# Side-chain requirements of a minibinder against SecB

An exposed β-sheet poses a mixed chemical problem. A partner must satisfy the backbone groups it buries, cover nonpolar side chains and accommodate nearby charges, all in one geometry. The site considered here, made largely of strands with neighboring helices, belongs to the protein-export protein SecB from Cupriavidus.

Target sequence: MRPSPLKLNSLRFLHVSVYPRNEPETLDPVENPAPIDTWGANIHCSLTHAEADKLEGGEVRDYMVALGIQVSDGPEKEVPYKIDVECVGYFSIPNGFPDAAERLEIAVVNGASLLYGAIREQIATVTSRCWYGELRLPSLNFREDGPAARAAAEAKRRAAEEKSGATQPSADPE

Starting 66-residue minibinder: GIEAVRFVLRDTPDGRTLFIEIEYENGEVREIRVRRRNFDDDDRDEIADARRRALRLARLFEEYLQ

Predicted complex (target, then binder):
């Protein structure tokens, strides 16, 4: 087993908001309620990251990753809480290991996964003491959210468009 | 502090992504990429909020790097 080069130096919640929905309509708490899953609910994710250039110290590179999660009703699923949580993590990776693009990919992908775990546990803990019981977030995979993974997917899509005939270029983020 | 901010919002098959380049007063330039899955429509209030959040995160990162 080899440890990840990604070090979490600091993790902070910018806000944690959990409000019971339509609380007057559900007044009878359930003794030991079963956990609430979010299948079919709307889970809005926002992912922000930054990398510091030319930092003092020279041995590590610093990254910030921020993850926001909002949970609300989906078309076929109502949830008993309105949830809005945002978490920021500060990470470092040793310079020169791996290369710069791979370091950024690790920081964003693995960093987002670490923050999501913290958010999931925070929401579960808070809601476990609320009227409707624990709300449990699903597992999420952030592999496709890394900058390099996104660039590769865009290159593949662009190549497919050229082979099938000329189309207007799409506006894709890097 | 922050000297200049440049925003680029791009559509993707997965949703919309906000790209932000921030220039600091010391001449250092950093890129912050705000990626939001499921950006709805051209909601001007949501875009303005994302910009405010990104600037706040940039300032917090600057403080952390001190």
């Amino acid at each position: 087993m080899r440890p990840s080069p990604l070090k979490l130096n600091s993790l902070r919640f910018l806000h944690v908001s959990v409000y019971p929905r339509n609380e007057p309509e559900t007044l009878d708490p359930v003794e030991n309620p079963a956990p609430i899953d979010t299948w079919g609910a709307n889970i809005h994710c926002s992912l922000t990251h930054a990398e510091a250039d030319k930092l003092e110290g020279g041995e590590v590179r610093d990254y910030m990753v921020a993850l926001g999660i909002q949970v609300s009703d989906g078309p076929e699923k109502e949830v008993p809480y309105k949830i809005d949580v945002e978490c920021v993590g500060y990470f470092s990776i040793p310079n020169g290991f791996p290369d710069a693009a791979e370091r950024l990919e690790i920081a964003v992908v693995n960093g987002a996964s670490l923050l999501y775990g913290a958010i999931r546990e925070q929401i579960a803990t808070v809601t476990s003491r609320c009227w409707y019981g624990e709300l449990r977030l699903p597992s999420l995979n952030f592999r496709e959210d890394g900058p390099a993974a996104r660039a590769a997917a865009e290159a593949k899509r662009r190549a497919a468009e050229e082979k099938s005939g000329a189309t207007q270029p799409s506006a894709d983020p890097e | 502090g922050i000297e200049a901010v440049r925003f680029v919002l791009r559509d993707t098959p997965d949703g919309r992504t906000l790209f932000i380049e921030i220039e600091y007063e010391n001449g250092e330039v950093r890129e912050i990429r705000v990626r939001r899955r499921n950006f709805d429509d051209d909601d001007r209030d949501e875009i303005a909020d994302a910009r405010r959040r990104a600037l706040r995160l940039a300032r917090l990162f600057e403080e952390y790097l001190q």

All structures, and the direction of every change in binding, are computed predictions without experimental confirmation. Each candidate carries substitutions in the binder and is compared with the running best from which it derives. Substitutions are carried forward only where stated.

## 1. p.Asp11Trp, p.Arg30Val and p.Phe61Ala

Phe61, on the binder's helix, nestles among target Ala50, Glu51, Ala52, Asp62, Tyr63, Met64 and Tyr90. Binder Arg30, on strand 3, grazes target Glu51 and Ala52, while Asp11, on strand 1, has no lasting contact.

The predicted effect is negative. No reliable binding geometry emerges, but truncating Phe61 plausibly leaves a broad nonpolar patch uncovered.

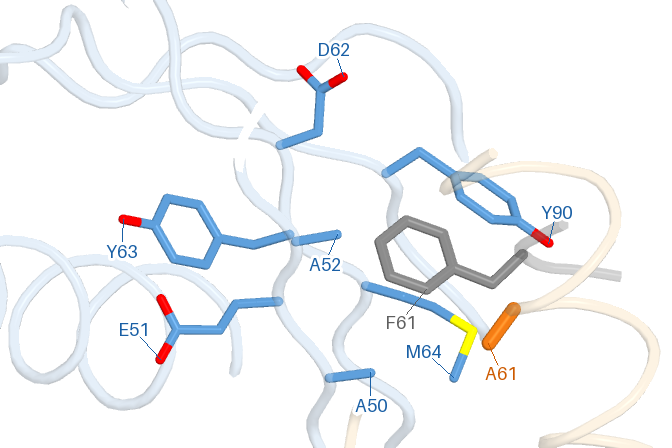
p.Phe61Ala near target Ala50, Met64 and Tyr90, with the old side chain gray, the new one orange and target residues blue. In every panel, a dashed line is a polar contact in that particular model; some don't hold up in repeat predictions, and the text doesn't count them.

## 2. p.Arg33Leu and p.Arg37Phe

Binder Arg33, on strand 3, rests against target His49 and pairs with its backbone. Arg37, in the following loop, pairs with the backbone of target Cys45 and forms a salt bridge with target Asp145.

Predicted affinity decreases, and the candidate cannot be placed with confidence. Phenylalanine cannot reproduce the salt bridge, which may contribute.

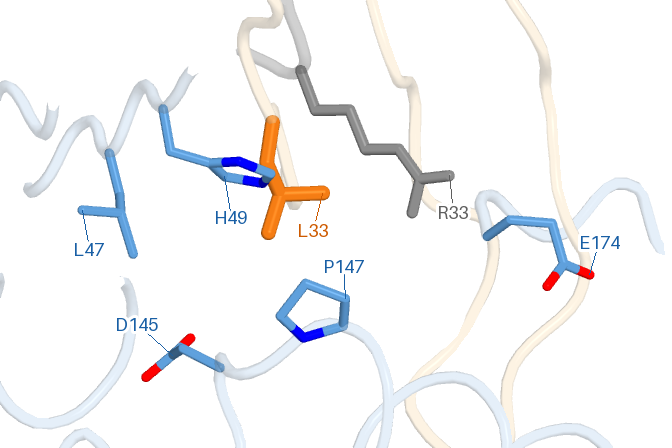
p.Arg33Leu, laid onto the earlier design's pose, near target Leu47, His49 and Asp145.

## 3. p.Ile32Tyr and p.Leu65Asp

Binder Ile32, on strand 3, brushes target Thr48, His49 and Ala50. Leu65, near the end of the binder's helix, lies against target Ala52 and Asp62.

This pair is computed to be unfavorable. Its contacts are uncertain, although a new carboxylate beside target Asp62 could be repelled.

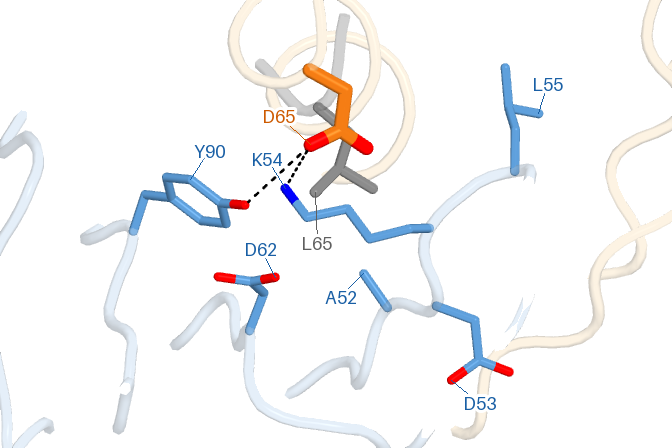
p.Leu65Asp near target Ala52, Asp53 and Asp62.

## 4. p.Arg30Glu, p.Arg53Lys and p.Tyr64Phe

On the binder's helix, Arg53 forms a salt bridge with target Glu86, and Tyr64 hydrogen-bonds to target Asn9 while leaning on target Tyr90. Binder Arg30 lies at the fringe, by target Glu51.

The combination is predicted to destabilize the complex, and it yields no dependable pose. Loss of the tyrosine hydroxyl is one possible cause, and added negative charge near target Glu51 is another.

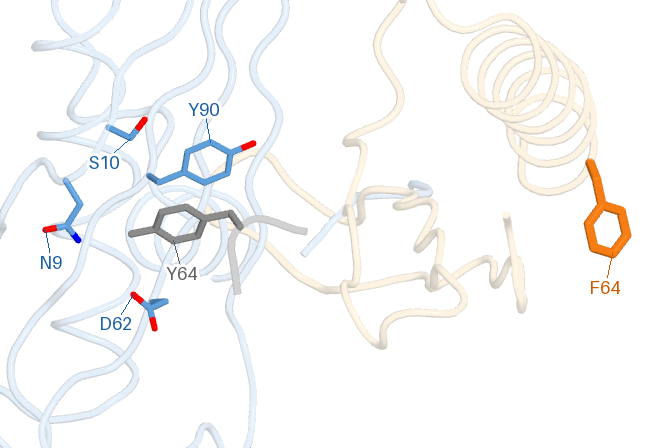
p.Tyr64Phe, laid onto the earlier design's pose, near target Asn9 and Tyr90.

## 5. p.Glu31Leu and p.Tyr64Ile

Binder Glu31, on strand 3, only skims target His49 and Ala50, whereas Tyr64 engages target Asn9 and Tyr90.

Predicted affinity decreases, with the binding geometry unresolved. Isoleucine offers neither a hydroxyl nor an aromatic ring, so it probably replaces tyrosine poorly.

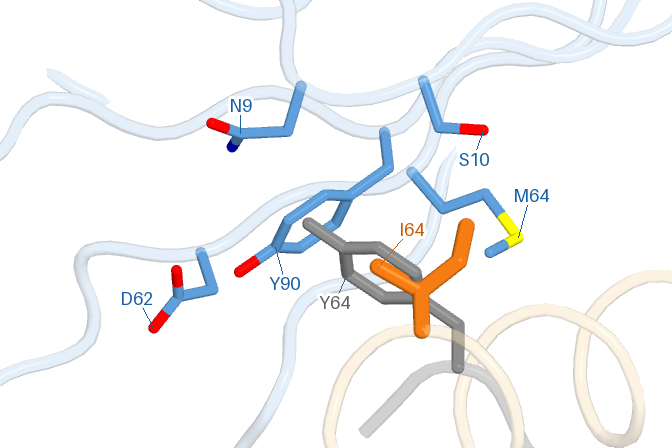
p.Tyr64Ile near target Asn9, Met64 and Tyr90.

## 6. p.Arg36Asn and p.Arg44Pro

Binder Arg36, in the loop after strand 3, hydrogen-bonds to target His44 and rests on target Ser46. Binder Arg44, in the helix, has no stable contact with SecB.

The predicted effect is strongly positive, and both substitutions enter the running best. Asn36 hydrogen-bonds to target Thr48, and the strand pairing slides by two residues: binder Glu31, Arg33 and Arg35 now pair with the backbones of target Asp53, Glu51 and His49, respectively. Binder Leu65 leaves target Ala52. The short amide may suit this new register, but proline could also reshape the start of the helix, so neither earns sole credit.

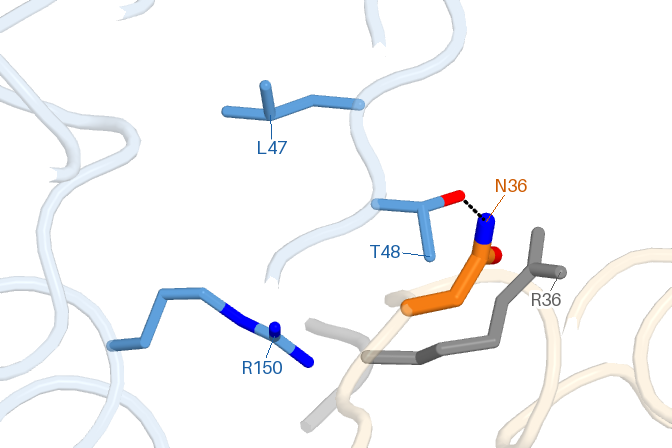
p.Arg36Asn near target Leu47, Thr48 and Arg150, with the old binder laid onto the new pose.

## 7. p.Arg33Leu and p.Phe61Tyr

Binder Arg33 now forms salt bridges with target Glu51 and Asp53, and Phe61 still occupies the patch around target Met64.

Predicted affinity decreases sharply, and no trustworthy pose is found. Leucine forfeits the charge pairing, while the added hydroxyl may be costly to bury.

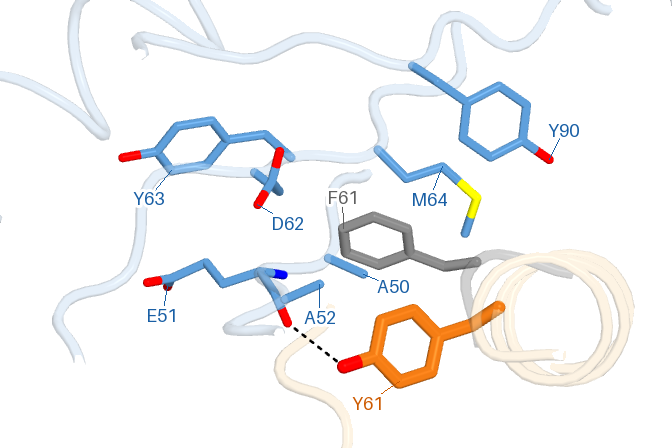
p.Phe61Tyr near target Ala50, Asp62, Met64 and Tyr90.

## 8. p.Glu28Arg, p.Glu31Arg and p.Arg35Pro

Along binder strand 3, Glu28 grazes target Glu56 and Glu31 pairs with the backbone of target Asp53. Arg35 pairs with target His49 and forms a salt bridge with target Glu51.

The candidate is computed to be highly unfavorable. The pose shifts, and although Pro35 still touches target His49, the backbone bonds at binder positions 31 and 35 disappear. Proline lacks an amide hydrogen and fits strands poorly, making it the likeliest cause.

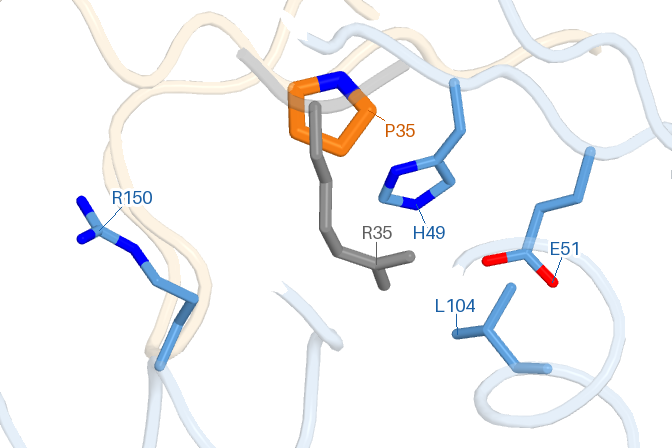
p.Arg35Pro near target His49, Glu51 and Leu104.

## 9. p.Gly27Asn, p.Glu28Tyr and p.Phe61Asn

Binder Gly27 and Glu28, early in strand 3, scarcely reach target Glu56. Phe61 covers target Ala50, Met64 and Tyr90.

A large negative effect is predicted, with no convincing placement of the binder. A small polar amide is probably a poor substitute for a phenyl ring on this patch.

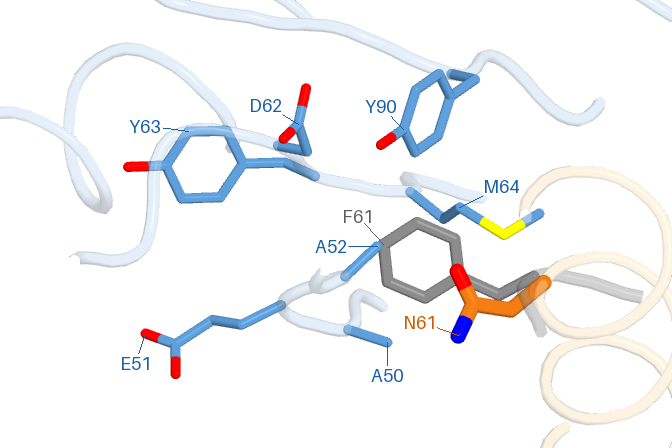
p.Phe61Asn near target Ala50, Met64 and Tyr90.

## 10. p.Asp14Glu, p.Glu31Arg and p.Asp40Asn

In the binder's loops, Asp14 brushes target Ala151 and Asp40 forms a salt bridge with target Arg150. Binder Glu31 sits near the like charge of target Asp53.

These substitutions are predicted to destabilize the complex greatly. Arg31 gains a salt bridge with target Asp53 and Glu14 stays peripheral, but Asn40 loses steady contact and binder Arg35 loses its bridge to target Glu51. Leaving target Arg150 without its acidic partner, close to binder Arg37, may outweigh the gain.

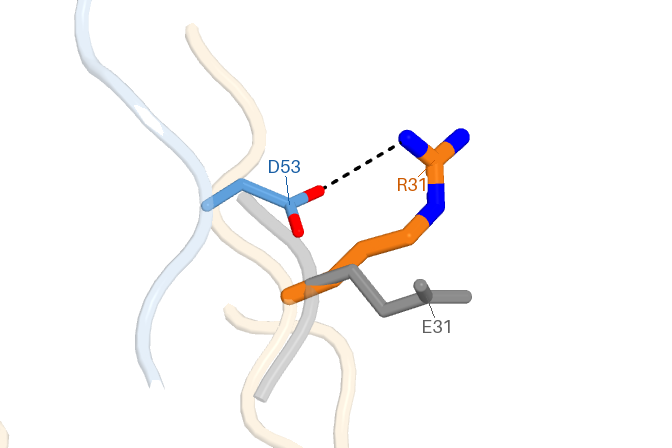
p.Glu31Arg beside target Asp53.

## 11. p.Leu60Phe and p.Phe61Ile

On the binder's helix, Leu60 lightly contacts target Leu14 and Tyr90, while Phe61 fills the patch around target Met64.

Predicted affinity decreases markedly, and the new contacts cannot be assigned. An aromatic ring at the neighboring position apparently cannot compensate, perhaps because it projects in a different direction.

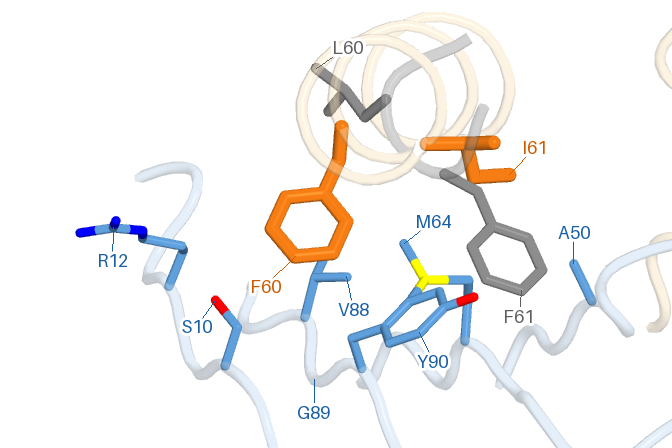
p.Phe61Ile and p.Leu60Phe near target Ala50, Met64, Val88 and Tyr90.

## 12. p.Glu3Arg, p.Glu31Arg and p.Glu46Val

Binder Glu3, on strand 1, and Glu46, on the helix, make no persistent contact with SecB. Glu31 pairs with the backbone of target Asp53, bringing their carboxylates close.

Predicted affinity increases, and the running best takes up all three substitutions. Arg31 keeps the backbone bond and lies against target Asp53, without a salt bridge. Binder Ile32 settles onto target Ala52, while Arg35 loses its bridge to target Glu51. Relief of repulsion is a plausible reason, although the other substitutions may contribute. Candidate 10 shares p.Glu31Arg, which suggests that context, possibly the retention of binder Asp40, is decisive.

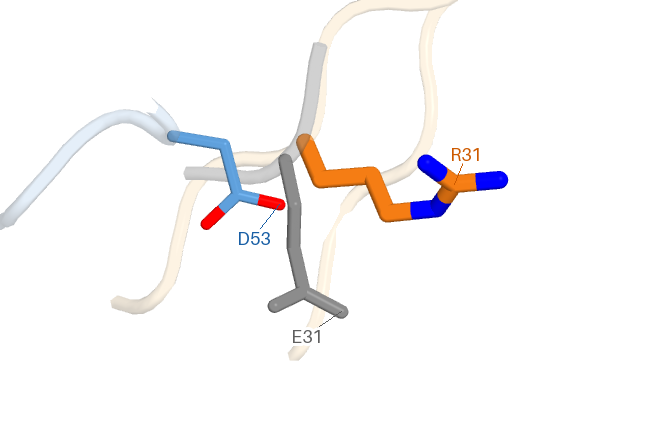
p.Glu31Arg with target Asp53 alongside.

## 13. p.Arg31Lys and p.Arg35Gly

Binder Arg31 and Arg35 lie against target Asp53 and His49, respectively, and pair with their backbones.

The pair is computed to be unfavorable. Lys31 preserves the contacts of arginine, whereas Gly35 retains only the backbone bond. Lost packing on target His49 and a more flexible strand probably explain the result.

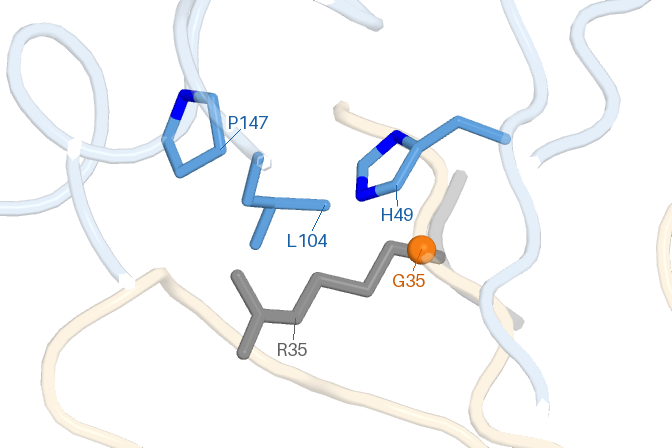
p.Arg35Gly near target His49, Leu104 and Pro147.

## 14. p.Arg37Tyr, p.Asp42Phe and p.Tyr64Phe

Binder Arg37 forms a salt bridge with target Asp145, close to the like charge of target Arg150. Binder Asp42, also in a loop, has no steady partner, and Tyr64 hydrogen-bonds to target Asn9.

The predicted effect is strongly negative. In a shifted pose, Tyr37 makes extensive contacts, including target Leu47, His49 and Pro147. However, Phe42 hardly reaches SecB, Phe64 meets target Met64 and Tyr90 without the hydrogen bond, and binder Arg33 loses its bridge to target Glu51. The added packing seems not to repay the lost polar interactions.

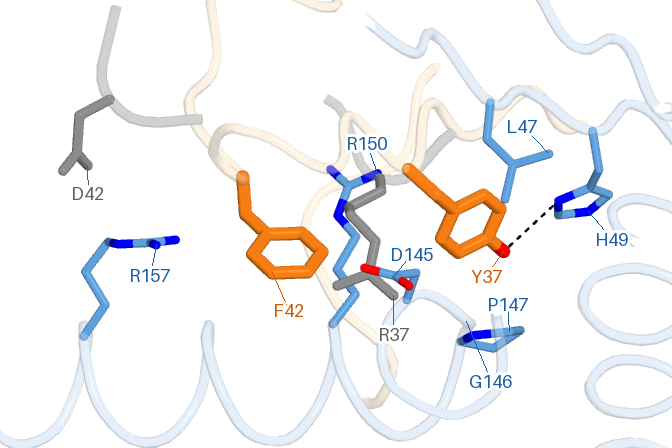
p.Arg37Tyr and p.Asp42Phe near target His49, Asp145, Arg150 and Arg157, with the old binder laid onto the new pose.

## 15. p.Arg30Tyr, p.Leu57Trp and p.Phe61Val

Binder Arg30 rests on target Leu55. On the binder's helix, Leu57 sits against target Thr48, Met64 and Ala66, and Phe61 covers the adjoining patch.

The computed effect is highly unfavorable, and the pose is indeterminate. Tryptophan may crowd the space that leucine fits, while valine may underfill that of phenylalanine.

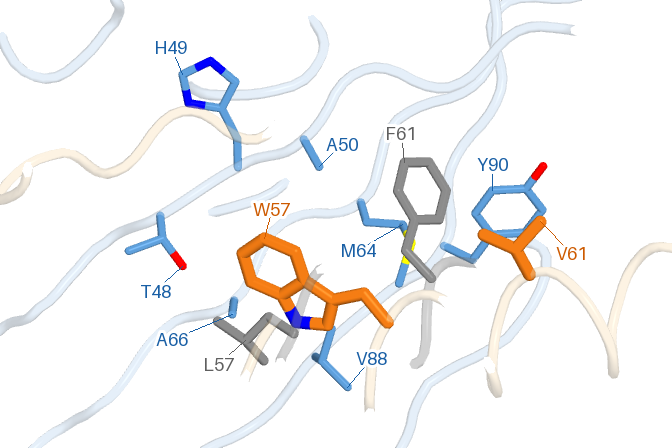
p.Leu57Trp and p.Phe61Val near target Thr48, Met64, Ala66 and Tyr90.

## 16. p.Arg33Tyr, p.Leu57Gly and p.Tyr64Ser

Binder Arg33 bridges to target Glu51 and Asp53, Leu57 covers target Thr48, Met64 and Ala66, and Tyr64 engages target Asn9 and Tyr90.

Predicted affinity decreases steeply. Tyr33 keeps the backbone pairing and hydrogen-bonds to target Asp53, but the salt bridges are gone. Gly57 scarcely meets target Met64, and Ser64 touches target Tyr90 without bonding to Asn9. Losses on both strand and helix probably add together.

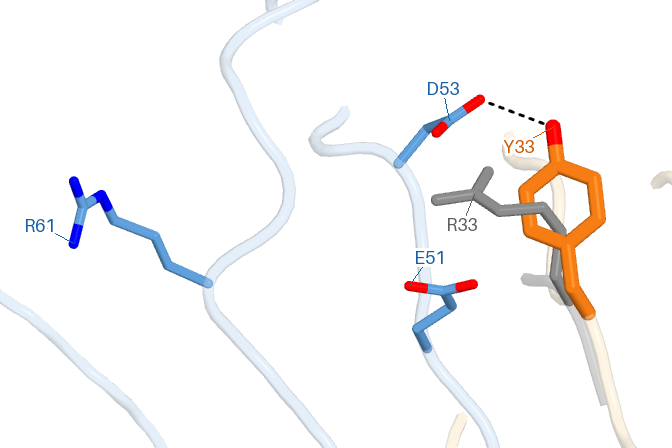
p.Arg33Tyr near target Glu51, Asp53 and Arg61.

## 17. p.Asp40Asn and p.Phe61Tyr

Binder Asp40 pairs its charge with target Arg150, and Phe61 sits in the patch bounded by target Ala50, Met64 and Tyr90.

This candidate is predicted to destabilize the complex substantially. Asn40 trades the salt bridge for a hydrogen bond to target Glu154. Tyr61 bonds to the backbone of target Asp62 but no longer lies against target Tyr63 or Tyr90. The new hydrogen bonds appear to be worth less than the contacts they replace.

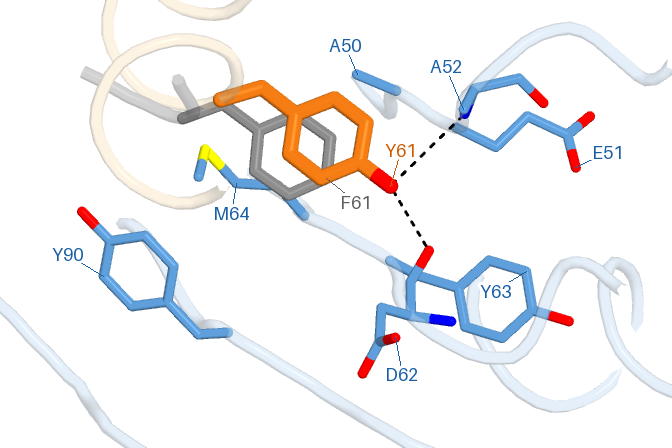
p.Phe61Tyr among target Asp62, Tyr63, Met64 and Tyr90.

## What SecB asks of a binder

The best design overall is candidate 12, which carries p.Glu3Arg, p.Glu31Arg, p.Arg36Asn, p.Arg44Pro and p.Glu46Val. It is computed to be far more favorable than the starting design, and its interface is predicted with confidence.

Final sequence: GIRAVRFVLRDTPDGRTLFIEIEYENGEVRRIRVRNRNFDDDDPDVIADARRRALRLARLFEEYLQ

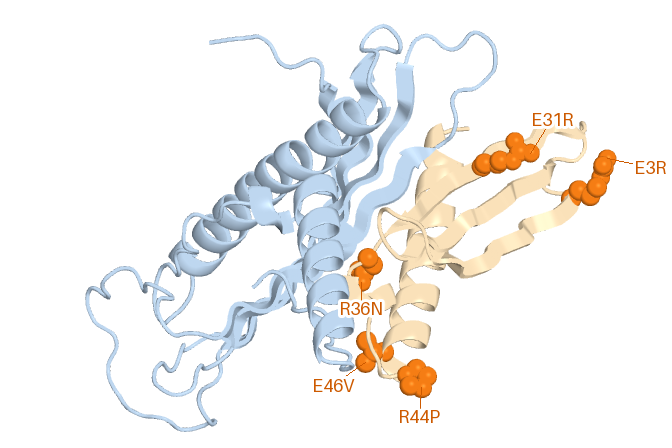
The final complex, with the target pale blue, the binder pale orange and side chains that differ from the start as orange spheres.

The predictions favor a binder strand whose positions 31, 33 and 35 pair with the backbones of target Asp53, Glu51 and His49. Arginines suit this acidic edge, whereas candidates with proline or glycine at position 35 fare worse. In the following loop, the preferred arrangement has Asn36 bonding to target Leu47 and Thr48, a basic Arg37 facing target Asp145, and an acidic Asp40 facing target Arg150. Binder Arg3, Pro44 and Val46 accompany the gains, but contacts do not explain their role.

On the binder's helix, the predictions favor a medium-sized aliphatic Leu57 and an unsubstituted aromatic Phe61 over the patch around target Met64, with Tyr64 offering a ring to target Tyr90 and a hydrogen bond to target Asn9. They argue against shrinking Phe61 or making it polar, removing the hydroxyl of Tyr64, placing acids beside target Asp53 or Asp62, and neutralizing the charges at binder positions 33, 37 and 40. Because every candidate combines substitutions, each of these positional preferences remains an inference.